The target is a response regulatory domain-containing protein from Alphaproteobacteria.

Target sequence: MTDAPSHQGLRIFAVEDESLVAMQLEDILDDLGCVVAGFAMRIDRAQDMLDAKPAIDAAILDMNIAGTKVYPVAERLRGMGIPIVFATGYGLDGIDPEWRVYPVLQKPYTTEQIARALSQTLVLTNK

Starting minibinder: SLPEDESYLAQGYQEMFDVVMTVPDKKEAKEIALRIFEKYEAKIKDEVLREKLERFLKMVLPNLQ

Here is the predicted structure of the unmutated complex.
Amino acid sequence: MTDAPSHQGLRIFAVEDESLVAMQLEDILDDLGCVVAGFAMRIDRAQDMLDAKPAIDAAILDMNIAGTKVYPVAERLRGMGIPIVFATGYGLDGIDPEWRVYPVLQKPYTTEQIARALSQTLVLTNK
Amino acid sequence: SLPEDESYLAQGYQEMFDVVMTVPDKKEAKEIALRIFEKYEAKIKDEVLREKLERFLKMVLPNLQ
């Protein structure tokens, strides 16, 4: 088993509206050797960033962004064929059934949990 | 690390997030983000936490081009 970052060079798009969680996620992604392709705090900003058609290998989406579900962004990413990981602070049973196919993490999460979820969603999305 | 250093790091992250999202001119947003970085780098004594702040700045700046 290698000690090298298992996700070296993966371009990650993230949506998160809490600065402390964003700080933790940035640290995790750095530890994994990932590259941040975009980091949005609001759904409308996420949509604007996606309009530029950035190169994205996977996305990590907090379920609630400023009181609104992240589903419009998730729908767009799925339409683009981009693997998704969801994160939630409230519990896993509040996720609409069509989205339960994707890995879901309970916050707070660890580096190992993010790494596993990324590996899972990459396999699921035929990447 | 000192508890106040952790608080300053979190404040620096939040202020940089706020500027990126609320200042429409990307050049102006970049200048403000750099000043926020300098403000909190000066307050943080722990070298590891200063490096984390710098990495965060470097993550944000490409989105202001």
């Amino acid at each position: 088993m290698t000690d090298a970052p298992s996700h070296q060079g993966l371009r990650i798009f993230a949506v998160e509206d809490e600065s402390l969680v964003a700080m933790q996620l940035e640290d995790i992604l750095d530890d994994l050797g990932c590259v941040v392709a975009g980091f949005a705090m609001r759904i409308d900003r996420a949509q604007d960033m996606l309009d530029a058609k950035p190169a994205i290998d996977a996305a990590i989406l907090d379920m609630n962004i400023a009181g609104t579900k992240v589903y419009p962004v998730a729908e767009r990413l799925r339409g683009m064929g981009i693997p998704i990981v969801f994160a939630t602070g409230y519990g896993l049973d509040g996720i609409d059934p069509e989205w339960r196919v994707y890995p879901v993490l309970q916050k707070p999460y660890t580096t190992e949990q993010i790494a596993r979820a990324l590996s899972q969603t990459l396999v699921l999305t035929n990447k | 690390s000192l508890p106040e250093d952790e608080s300053y790091l979190a404040q620096g992250y939040q202020e940089m997030f706020d500027v990126v999202m609320t200042v429409p001119d990307k050049k102006e947003a970049k200048e403000i983000a750099l000043r926020i970085f300098e403000k909190y780098e000066a307050k943080i004594k722990d070298e590891v936490l200063r490096e984390k702040l710098e990495r965060f700045l470097k993550m944000v700046l490409p989105n202001l081009q």

All structures and binding effects here are computed predictions, not measurements.

Round 1 tests Y13A in helix 1 of the starting binder, the initial template. This design has no reliable placement on the target, so Y13 has no assignable contacts. The Y13A variant is predicted to bind far more strongly than the template. The binder now docks, with A13 just grazing target S19 and M23, which suggests that the bulky ring keeps the helix from settling there. Y13A is carried forward.

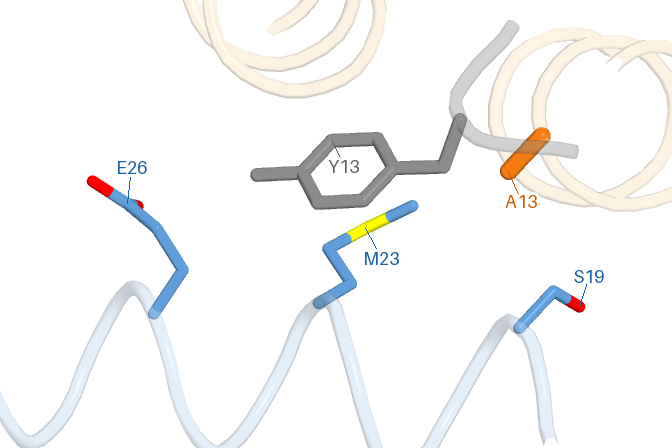
Y13A beside target S19, M23 and E26, with the old side chain gray, the new one orange and target residues blue. Each close-up shows one of several predicted models, with close polar atoms joined by dashes; some don't hold up in repeat predictions, and the text doesn't count them.

Round 2 tests N63Y in helix 3. Binder N63 hydrogen-bonds to the backbone of target F39 and M41, rests against A40, M41, R45 and M49, and bonds to R45 through its own backbone. The modeled complex suggests that N63Y greatly loosens binding. The tyrosine bonds to the target backbone at G38 instead and touches G38, F39 and M49, while binder V20 loses target R42. The ring probably cannot fit the asparagine's site and shifts the binder.

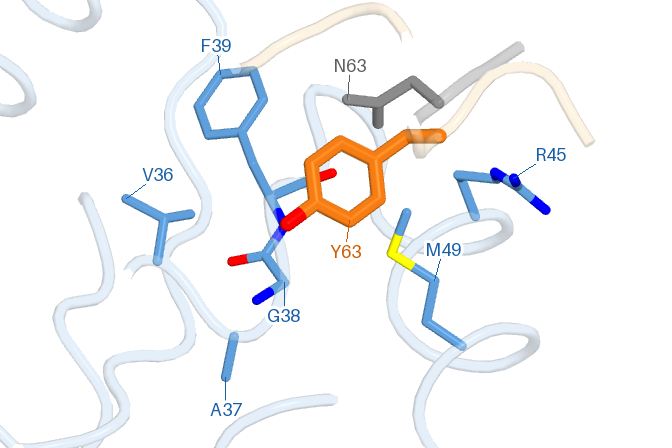
N63Y with target V36, A37, G38, F39, R45 and M49, the old binder overlaid on the new pose.

Round 3 makes Q14S in helix 1, where the glutamine hydrogen-bonds to target S19. Under this mutation, the interaction is predicted to be strongly disfavoured relative to the template. No dependable docking remains. Serine may be too short to reach S19, though there are no contacts to confirm this.

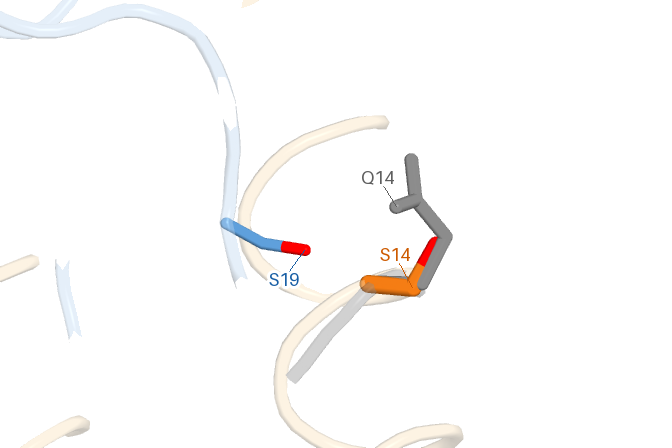
Q14S with target S19.

Round 4 makes F17T in helix 1, replacing a ring that lies against target D17, E18, S19 and M41. Logged against the template, predicted binding is far better. T17 keeps only the M41 contact, and binder A13 now sits against target M23, although binder V60 leaves M41. A large aromatic probably suits the acidic, polar patch poorly, and removing it may let the helix seat closer. The template now carries Y13A+F17T.

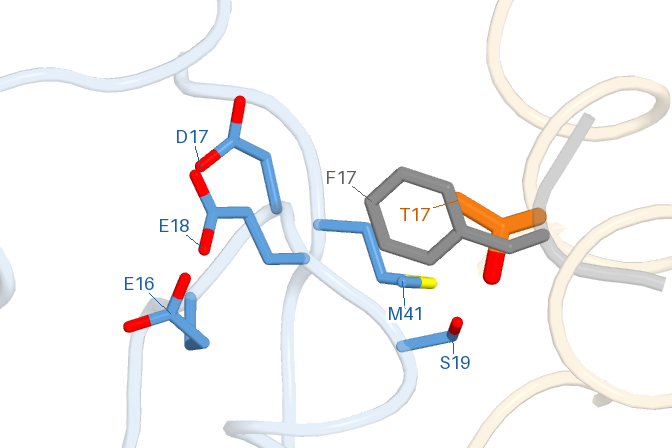
F17T with target E16, D17, E18, S19 and M41.

Round 5 tests K52Y in helix 3, where the lysine forms a salt bridge with target D27. The variant is expected to bind much more weakly than the template. Y52 touches D27 and hydrogen-bonds to it, but a neutral hydroxyl appears to be a poor substitute for a positive charge.

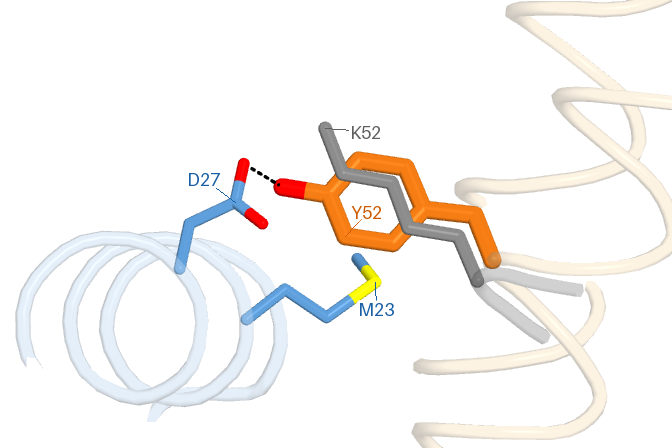
K52Y with target M23 and D27.

Round 6 tests N63F, replacing the asparagine that bonds to the backbone of target F39 and M41 and contacts A40 and R45. The modeled complex suggests far looser binding than the template's. F63 finds no stable partner, and helix 1 loses contacts with target D17, S19 and R42. The likely cause is that a phenyl ring cannot supply the amide's hydrogen bonds.

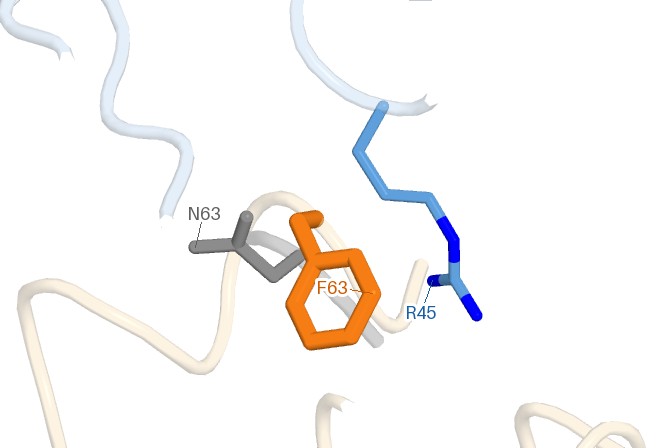
N63F with target R45, the old binder overlaid on the new pose.

Round 7 makes K26Y in helix 2. Binder K26 lies against the similarly charged target R45 and forms a salt bridge with D48. Under K26Y, the interaction is expected to be disfavoured. The tyrosine only brushes R45, and the hydrogen bonds from binder Q14 to target S19 and binder N63 to target F39 disappear. Losing these and the salt bridge seems to outweigh any relief from repulsion.

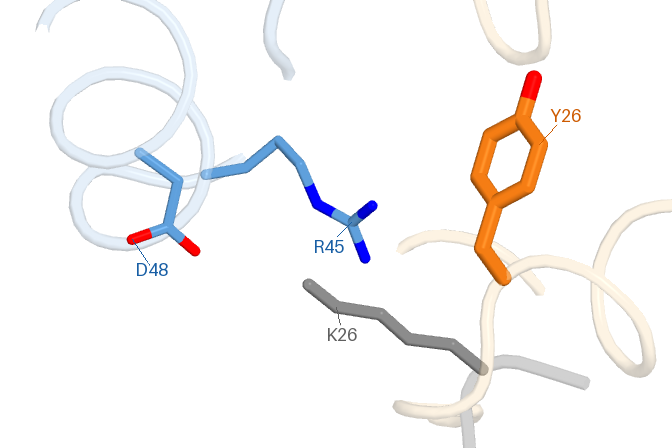
K26Y with target R45 and D48.

Round 8 makes L64W at the end of helix 3, where the leucine only skims target R45. The entry against the template reads: predicted binding far worse. Tryptophan makes no closer contact, while binder V20 loses its packing against target R42 and binder N63 leaves target A40. The added bulk may disturb neighbouring contacts.

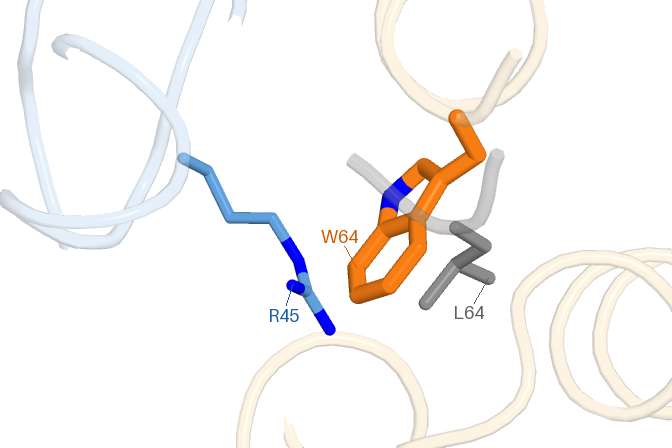
L64W with target R45.

Round 9 tests V20D in helix 1. The valine nestles against target M41 and R42, and its backbone hydrogen-bonds to R42. The variant is predicted to show much weaker binding than the template. D20 gains a salt bridge with target R45, but binder N63 loses its hold on target A40 and M41. The new charge pair apparently costs more valuable contacts nearby.

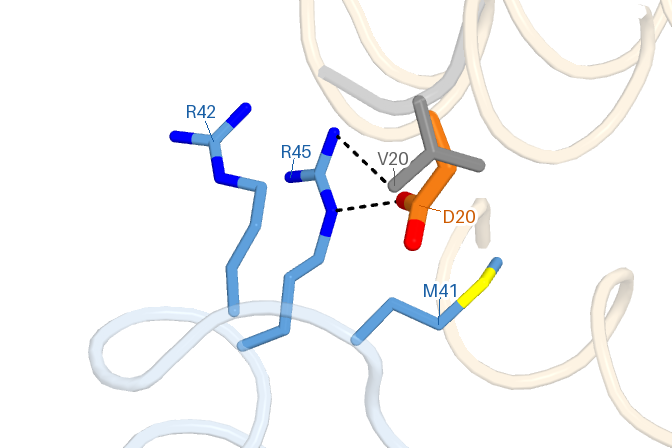
V20D with target M41, R42 and R45.

Round 10 tests A13S, adding a hydroxyl to the helix 1 alanine that rests on target M23. The modeled complex suggests that this loosens binding relative to the template. S13 still touches M23 and hydrogen-bonds to target S19, but binder Q14 loses its own bond to S19. The serine may be displacing a better partner.

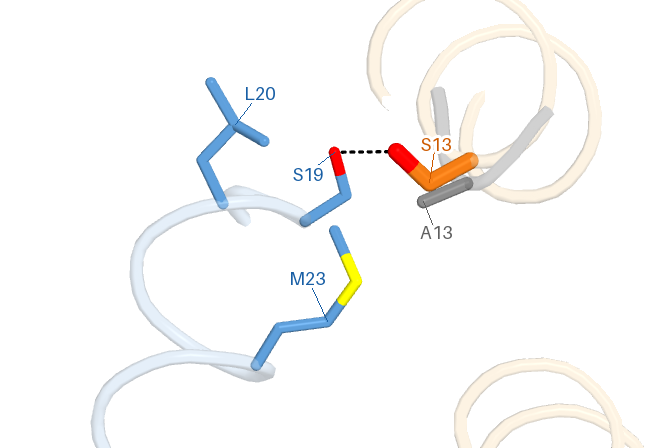
A13S with target S19, L20 and M23.

Round 11 makes N63L, exchanging the amide bonded to the backbone of target F39 and M41 for a hydrocarbon of similar size. Under N63L, the interaction is predicted to be heavily disfavoured. Leucine touches only F39, and binder Q14 and V20 also lose contacts. Since leucine fares poorly, as both aromatics do, hydrogen bonding probably matters here beyond size alone.

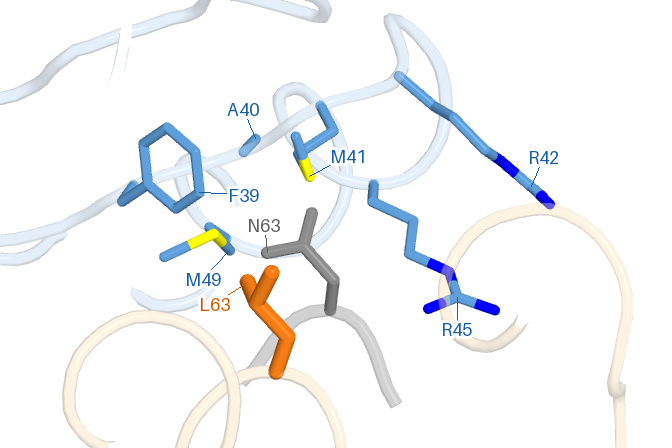
N63L with target F39, A40, M41, R42, R45 and M49.

Round 12 makes R55E in helix 3, where the arginine forms salt bridges with target E26 and D27. Against the template, the prediction is logged as far worse. The binder no longer adopts a convincing position, plausibly because the glutamate faces two acids that repel it.

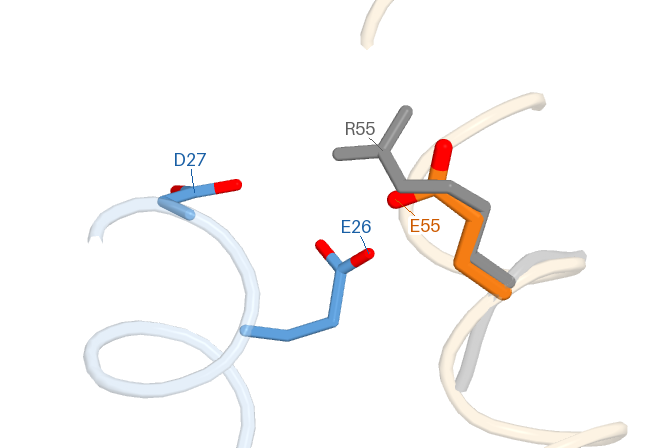
R55E with target E26 and D27, the variant overlaid on the earlier design's pose.

Round 13 tests K26W at the helix 2 lysine that touches target R45 and pairs with D48. The variant is expected to bind more weakly than the template. W26 lies against R45, but binder V20 loses target R42 and binder N63 loses its bond to target F39. As with tyrosine, an aromatic gives up the salt bridge and seems to unsettle the adjoining interface.

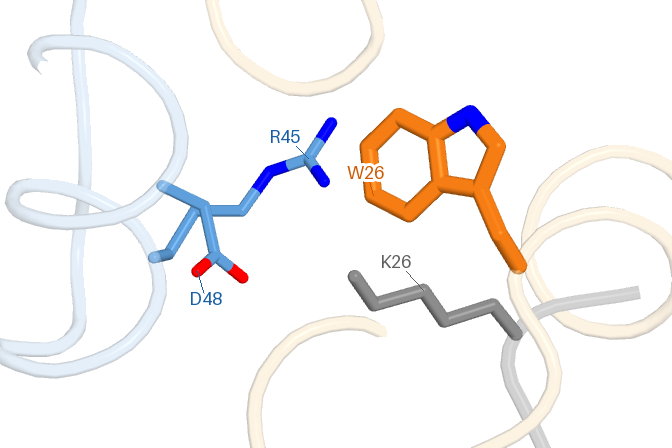
K26W with target R45 and D48.

Round 14 tests M59I in helix 3, where the methionine contacts target A22, E26 and F39. The modeled complex suggests that M59I tightens binding relative to the template. I59 keeps E26 and F39 and trades A22 for M41, while binder K26 and N63 stop packing against target R45. The branched, less flexible side chain may fit the hydrophobic F39 and M41 surface better. The template becomes Y13A+F17T+M59I.

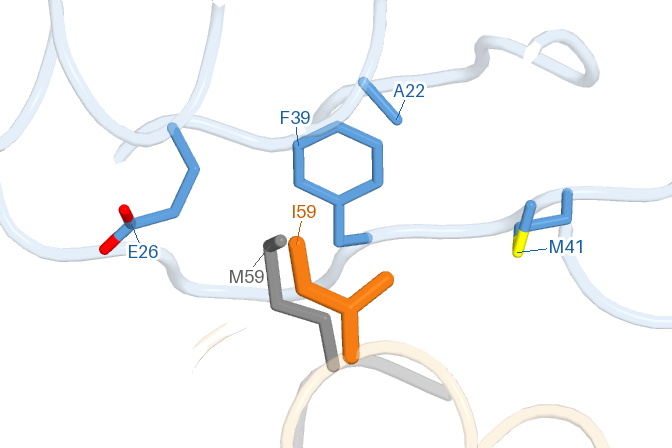
M59I with target A22, E26, F39 and M41.

Round 15 makes L9P in helix 1, where the leucine leans on target M23. Under L9P, the interaction is expected to be sharply disfavoured. No well-defined complex emerges. Proline lacks the backbone NH used in helical hydrogen bonds and probably distorts helix 1.

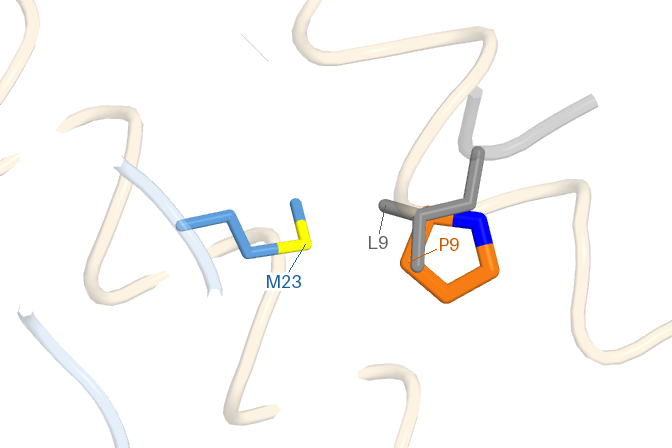
L9P with target M23.

Round 16 makes L9V, shortening the same leucine on target M23. Logged against the template, predicted binding is about equivalent. V9 still contacts M23, and binder K52 and R55 gain contacts with target M23 and D30, respectively. A smaller hydrophobic residue seems adequate but brings no clear benefit, so the template keeps L9.

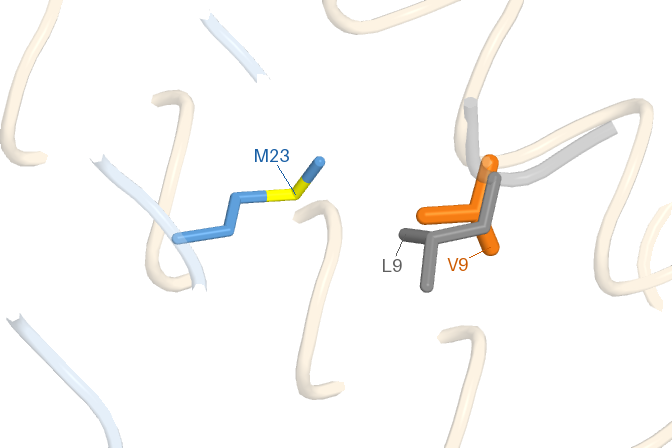
L9V with target M23.

Round 17 tests K52E, reversing the charge of the helix 3 lysine paired with target D27. The variant is predicted to show far weaker binding than the template. It cannot be placed reliably on the target. Repulsion from D27 is the likely reason, which agrees with K52Y in pointing to a need for positive charge.

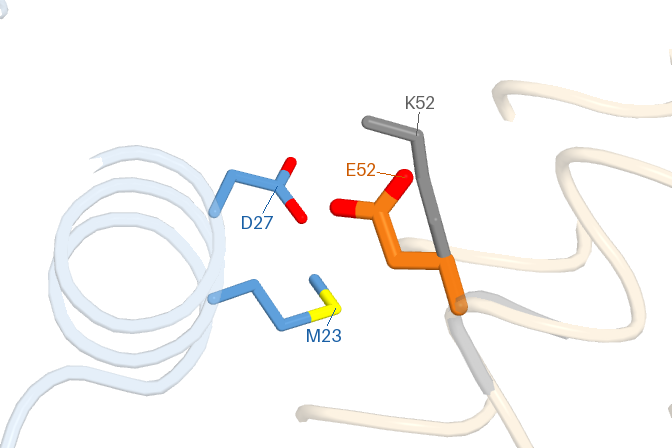
K52E with target M23 and D27, the variant overlaid on the earlier design's pose.

The best design overall is Y13A+F17T+M59I, which has a confidently modeled interface and is predicted to bind far better than the start.

Final sequence: SLPEDESYLAQGAQEMTDVVMTVPDKKEAKEIALRIFEKYEAKIKDEVLREKLERFLKIVLPNLQ

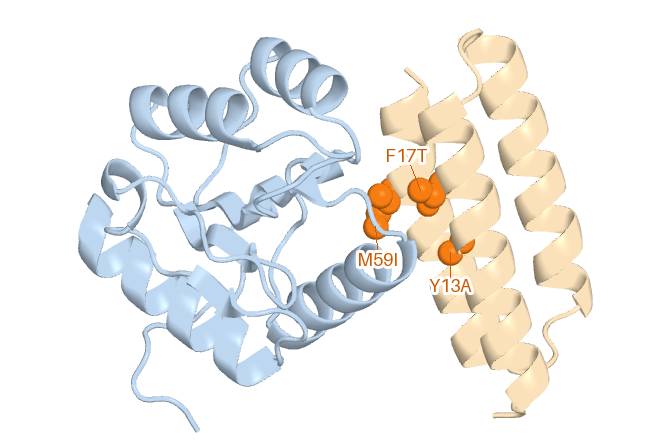
The final complex, with the target pale blue, the binder pale orange and the side chains changed by Y13A+F17T+M59I as orange spheres.

For this target, the predictions favour small side chains where binder helix 1 passes target S19, M23 and M41: alanine at 13 and threonine at 17, with Q14 free to hydrogen-bond to S19. They favour hydrophobic residues around target M23 and M41, with leucine or valine at binder position 9 on M23, V20 and M21 on M41, and isoleucine at 59 across F39 and M41. Binder F56 touches both of these target methionines, though neither it nor binder M21 is tested by mutation. On helix 3, the preferred polar anchors are asparagine at 63 for the target's exposed backbone and positive charges at 52 and 55 for its acidic E26 and D27 patch.

The predictions argue against aromatics at binder positions 13, 17, 26, 52, 63 and 64, acids at 20, 52 and 55, serine at 13 or 14, leucine at 63 and proline at 9. They favour preserving the contacts of binder Q14, V20 and N63 over adding a hydrogen bond or salt bridge that displaces them.